The target is [ribosomal protein bS18]-alanine N-acetyltransferase from Rhodobacterales.

Target sequence: MTPEALAALTHRAYRHLTPWSAAQFSQSLSNPHSLLATTEHAFVLGQIIVDEAEILALATDPDRQRTGEASRALTAFHTQAAARGATRVFLEVAAANDAARAFYSGQGYTRVGLRRAYYPRPDGTRDDAVIMSRSLP

Starting nanobody, numbered sequentially along the chain: EVKLVESGGGLVQPGGSLRLSCAASGSTFILSRMGWYRQTPGKQRDLVADITVFGITNYGDSVKGRFTISRDNTKNTVYLQMNSLKPEDTAVYYCYGELLARLEYWGQGTQVTVSS

Co-folded model of the target and the binder:
Amino acid sequence: MTPEALAALTHRAYRHLTPWSAAQFSQSLSNPHSLLATTEHAFVLGQIIVDEAEILALATDPDRQRTGEASRALTAFHTQAAARGATRVFLEVAAANDAARAFYSGQGYTRVGLRRAYYPRPDGTRDDAVIMSRSLP
Amino acid sequence: EVKLVESGGGLVQPGGSLRLSCAASGSTFILSRMGWYRQTPGKQRDLVADITVFGITNYGDSVKGRFTISRDNTKNTVYLQMNSLKPEDTAVYYCYGELLARLEYWGQGTQVTVSS
């Protein structure tokens, strides 16, 4: 997937954010620590830090959700990260994001940490951030 | 070794503006999250704002709508534009950076004082 295609997908998938331009993707991918795994309609972008990996973004074309694209992109990411020597992968999700937590749990991730009261809400309460990890391969 | 260097703090009158910046040096890794916390006397350090590498932002309730966080990933630098400043915003502001969702880095802090 080209930087232009990544930017277009991000624009559709991240409706409430300023999406990255093709130039920003190109600059990020030139970093030798970066790892991008793609399918036709999804991507996972992360970085490899010695023997560990971190997922920075996962996006699926909103018109292609529930097609297994996210699962396949994540599996490709795990395979390529392991080939580069990563033995663990880390990520963060909002505790209230049940769909994302269920998705990663189904992919072998478990909770390994908690950032208490991290996400503020309008009603004065706060949501936690859950740190999840999985071993590789 | 990652080192966070803050700048832009100071004294400003109510209703004024300041722009803080914080640059990470000593690493070719991109910090997955960067941001700002603040601490007032007698209180715990509270989140002001943070931002992920892809621009997902999070703001403390008391600053939402007045402060804007942004980052330049090529420079590993985070910025905080603080508008409509109030005496309640007086605090030491600490730069924060994160790697692997668990490795935390902190700056030395910069004083912001909002007073007539």

All structures and binding outcomes here are computed, not measured.

## Round 1

Relative to the starting design, F29Y with E98I is predicted to bind better, and both replacements carry forward. In the binder's CDR1, Tyr29 rests against target His33 and Ile49, as phenylalanine does. In CDR3, Ile98 trades a salt bridge to target Arg115 for packing against it, and removes a negative charge near target Glu92. Relieving that repulsion may explain the gain, though neither replacement is tested alone.

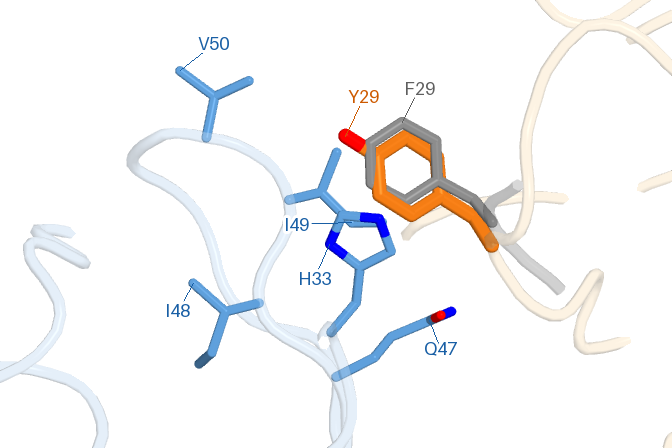
F29Y, with the old side chain gray, the new one orange, and target residues including His33 and Ile49 blue. The close-ups each come from a single predicted structure, whose polar contacts are dashed; the text goes by what most predictions agree on, which may be fewer bonds.

## Round 2

The Y29F/F54L variant is expected to bind about as strongly as the running best, which stays. The binder shifts, and its Phe29 leaves target His33 and Ile49. In CDR2, Leu54 keeps target Trp20 but exchanges target Thr10, Tyr14, Phe25 and Ala57 for Leu45 and Leu56. Gains and losses may cancel.

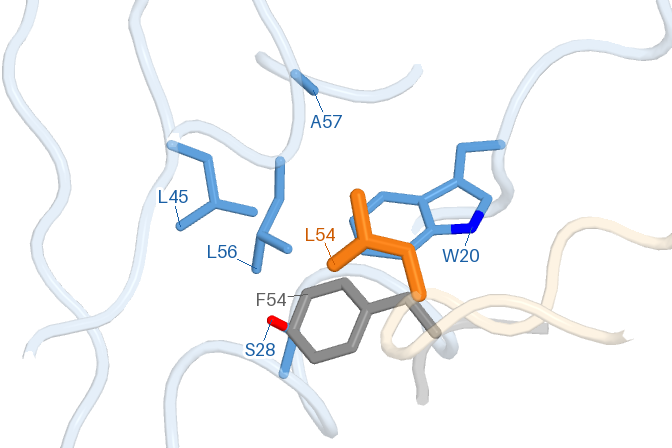
F54L near target Trp20, Leu45 and Leu56, with the old binder overlaid on the new pose.

## Round 3

When you put Y59I and L100I into the binder, predicted affinity falls, so neither is kept. Binder position 59 gains a backbone hydrogen bond to target Arg126. Binder Ile100 moves from target Ile49 and Glu52 toward Phe90 and Ile131, and binder Ser32 loses its hydrogen bond to target Glu54. Branching close to the backbone may suit leucine's site poorly.

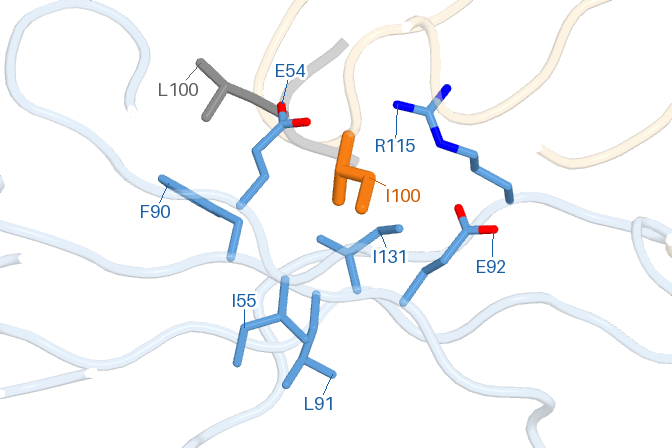
L100I among target Glu54, Phe90, Glu92 and Ile131.

## Round 4

The model predicts that I30F with F54L strengthens the interface, making this the running best. Binder Phe30 preserves isoleucine's backbone hydrogen bond to target Gln47 and contact with Leu56, and adds packing against target Ser28, Asn31 and Gln47. Binder Leu54 gives up target Thr10 and Tyr14 but retains Trp20, Phe25 and Ala57. The ring's broader coverage at position 30 is a plausible, though not isolated, cause.

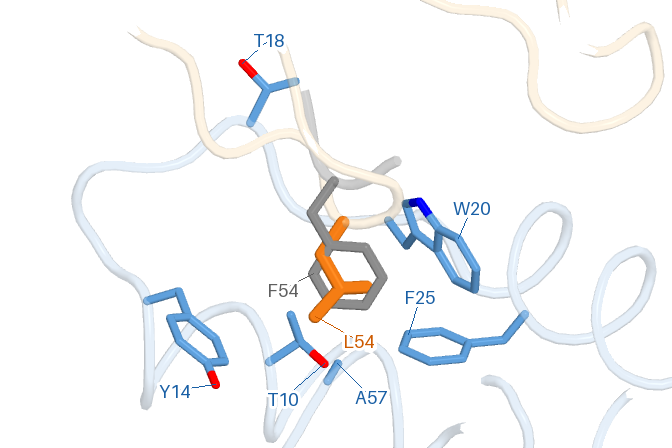
F54L beside target Tyr14, Trp20, Phe25 and Ala57.

## Round 5

The complex with the L54F/L99D variant is predicted to be far less tight than with the running best, and the pair is dropped. No reliable binding arrangement emerges, so the new contacts are unknown. Binder Leu99 normally lies against target Ile49, where a charged aspartate could be costly to bury.

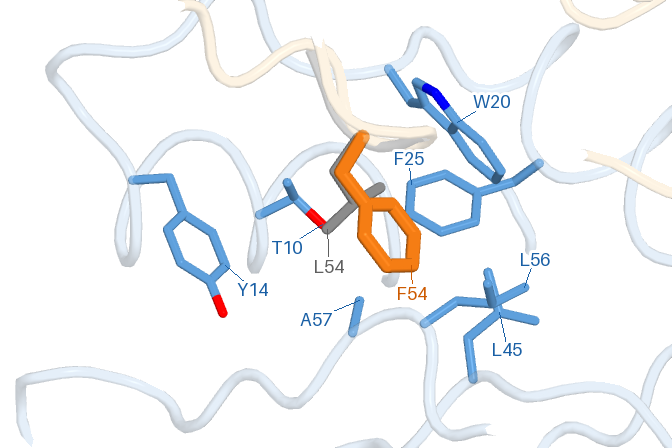
L54F near target Trp20 and Phe25, with the variant overlaid on the earlier design's pose.

## Round 6

As I read the prediction, Y29F with L100Y is a large loss for binding, and neither stays. Binder Tyr100 still touches target Ile49 and Glu52, adding a hydrogen bond to the Ile49 backbone. However, the binder shifts: its Phe29 disengages and its Thr28 loses hydrogen bonds to target Asn31 and His33. Round 2 tolerates similar losses, so the bulky Tyr100 is a suspect.

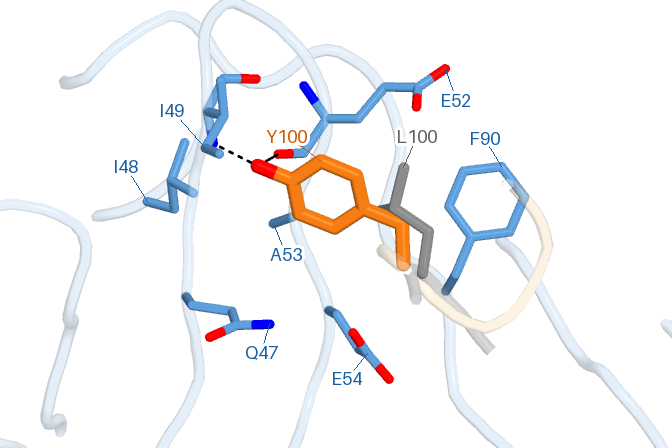
L100Y beside target Ile49, Glu52 and Glu54.

## Round 7

Relative to the running best, Y59F with L99K is predicted to bind about the same and is not adopted. Binder position 59 makes no lasting target contact, whichever ring it carries. Binder Lys99 leans on target Ile49 as leucine does, perhaps using its hydrocarbon stem while its charge stays in water.

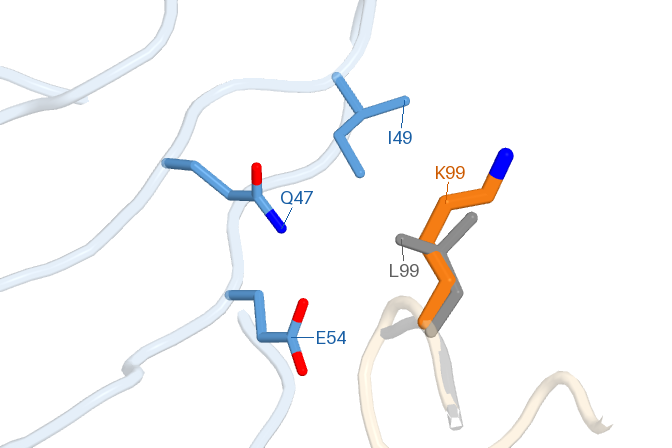
L99K beside target Gln47, Ile49 and Glu54.

## Round 8

The L54Y/I98V variant is predicted to bind less strongly and is set aside. Binder Tyr54 keeps target Trp20 and Ala57 but loses Phe25, while binder Val98 still meets target Arg115. A larger, more polar side chain at 54 may fit this hydrophobic patch badly.

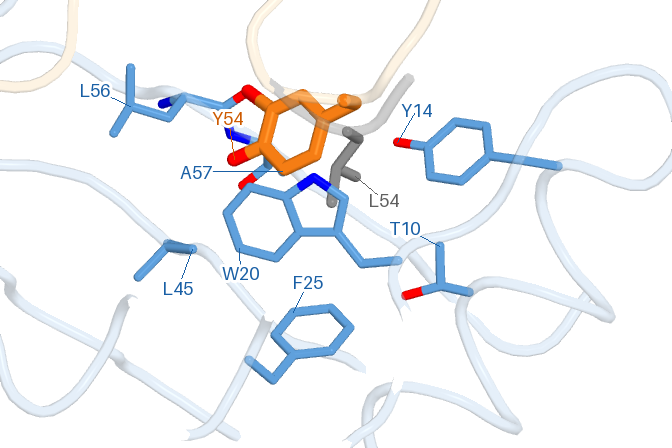
L54Y among target Trp20, Phe25 and Ala57.

## Round 9

When you put V53R and L54F into the binder, modelled affinity falls sharply, and both are discarded. Binder Arg53 reaches target Leu56 but loses valine's backbone hydrogen bond to target Trp20. Binder Phe54 exchanges target Phe25 for Leu17. Enlarging both neighbours, one with a charge, may crowd this nonpolar surface.

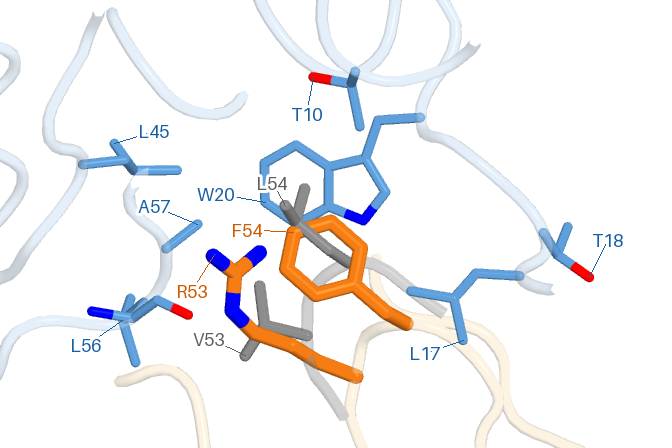
V53R and L54F near target Leu17, Trp20 and Leu56.

## Round 10

The model predicts that S32K with V53M greatly weakens the interface, so the running best stands. Binder Lys32 lies against target Glu54 and Glu92 and bonds to the Ile55 backbone, but loses serine's hydrogen bond to Glu54. Binder Met53 keeps target Trp20 and gains target Leu56, which binder Phe30 loses. The longer side chains may displace useful packing.

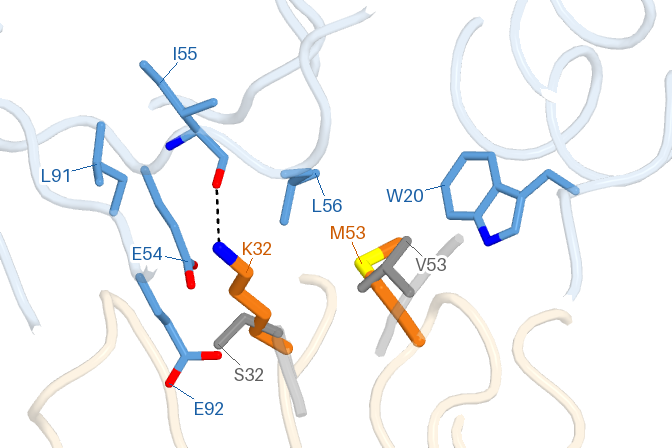
S32K and V53M near target Trp20, Glu54, Leu56 and Glu92.

## Round 11

The complex with the S32N/E104F variant is predicted to be about as tight as with the running best, which is retained. Binder Asn32 swaps the hydrogen bond to target Glu54 for contact with Leu56, and binder Phe104 touches target Arg115 as glutamate does. The serine's bond therefore looks dispensable here.

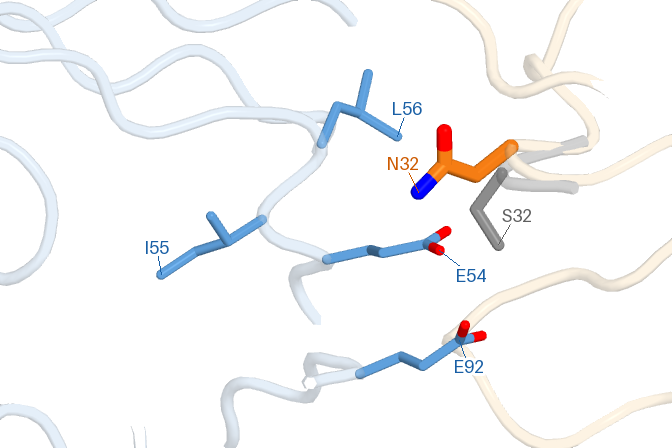
S32N beside target Glu54 and Leu56.

## Round 12

The way I see the prediction, L54I with I56L is roughly a non-event for binding, and neither carries forward. Binder Ile54 trades target Phe25 for Tyr14 and bonds backbone to backbone with target Trp20. Binder Leu56 extends from target Leu17 to Tyr14 and Pro19 as well. This patch seems to accept aliphatic side chains of similar size.

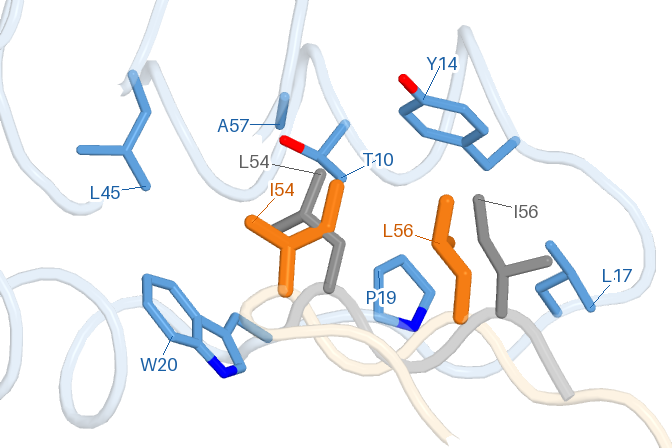
L54I and I56L near target Tyr14, Leu17, Pro19 and Trp20.

## Round 13

Relative to the running best, R33Q with L54F is predicted to bind worse and is dropped. Binder Gln33 hydrogen-bonds to target Tyr118 but forfeits arginine's salt bridge to target Glu92. Binder Phe54 touches target Leu45 instead of Phe25. Either loss could outweigh the relief of removing a positive charge near target Arg115.

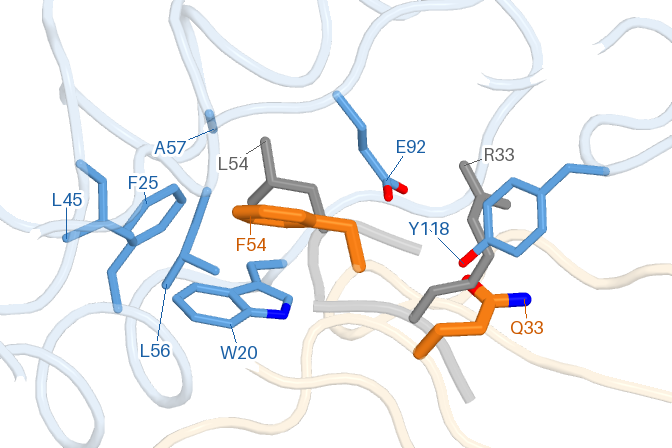
R33Q and L54F with target Trp20, Phe25, Glu92 and Tyr118.

## Round 14

The Y29K/L100V variant is expected to bind far less strongly and is not kept. The binder repositions, with its Lys29 leaving target His33 and Ile49 and only grazing Val50. The binder's shorter Val100 retains target Glu52 but loses Ile49 and Glu54, backbone hydrogen bond included. Uncovering target Ile49 from both loops may loosen the fit.

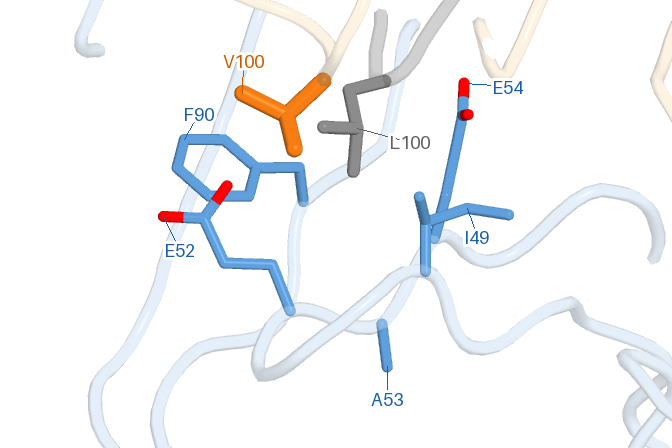
L100V beside target Ile49, Glu52 and Glu54.

## Round 15

When you put T28F and R33L into the binder, expected affinity falls, and the running best remains. Binder Phe28 keeps the backbone bond to target Asn31 but lacks threonine's hydroxyl for bonding to target His33. Binder Leu33 loses the salt bridge to target Glu92 and merely brushes Arg115. Polar partners appear useful at one or both sites.

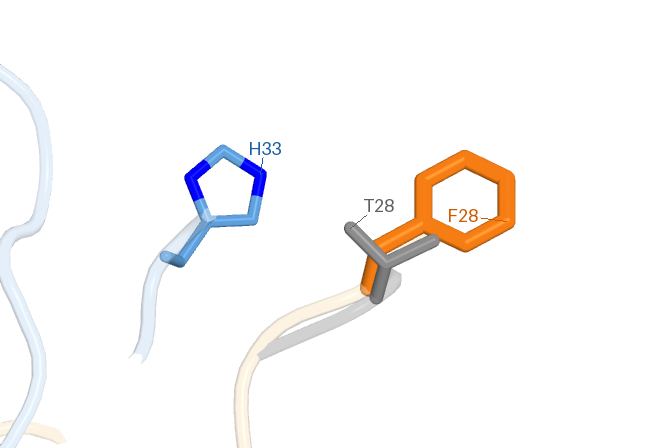
T28F beside target His33.

## Round 16

The model predicts that F30I with I98D weakens the interface severely, so both are rejected. Binder Ile30 keeps only the backbone bond to target Gln47, losing the ring's packing. Binder Asp98 forms a salt bridge to target Arg115 but returns a negative charge beside target Glu92. This fits the readings of rounds 1 and 4, without separating the effects.

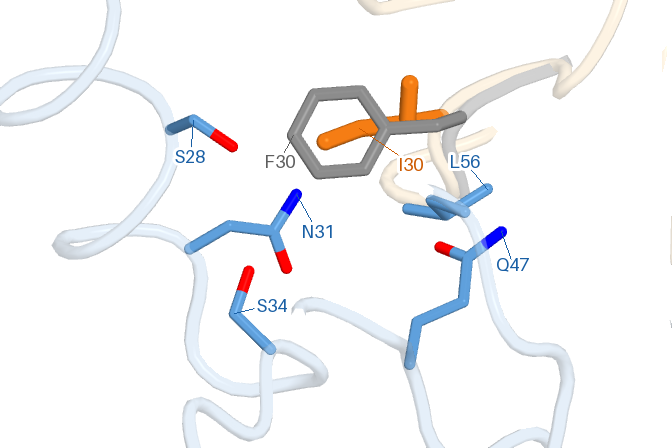
F30I among target Ser28, Asn31, Gln47 and Leu56.

## Final design

The overall best comes from round 4 and carries F29Y, I30F, F54L and E98I. It is predicted to bind far better than the start, with moderate confidence in the modelled interface.

Final sequence: EVKLVESGGGLVQPGGSLRLSCAASGSTYFLSRMGWYRQTPGKQRDLVADITVLGITNYGDSVKGRFTISRDNTKNTVYLQMNSLKPEDTAVYYCYGILLARLEYWGQGTQVTVSS

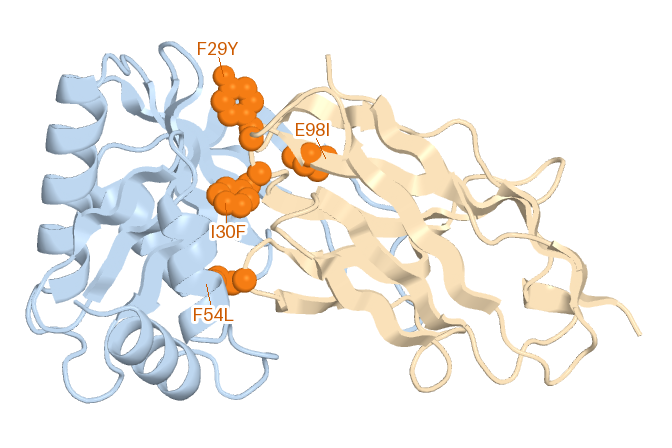
The final complex, with the target pale blue, the binder pale orange and side chains changed from the start as orange spheres.

## What the predictions favor

Replacements come in pairs, so preferences at individual positions are inferences. In the binder's CDR1, the predictions favor Tyr29 against target His33 and Ile49, and a ring at 30 spanning target Ser28, Asn31, Gln47 and Leu56. They also favor binder Thr28 bonding to target His33, a compact residue at 32, and Arg33 paired with target Glu92.

In CDR2, they favor a small Val53 and leucine or isoleucine at 54 and 56, facing target Trp20 and Leu17. In CDR3, they favor uncharged Ile98 against target Arg115, a hydrocarbon stretch at 99 against target Ile49, and Leu100, whose backbone joins that of binder Ala101 in bonding to target Glu54.

In the binder, they argue against acids at 98 or 99, long side chains at 32 or 53, aromatic rings at 54, lysine at 29, and replacing Arg33 or Leu100.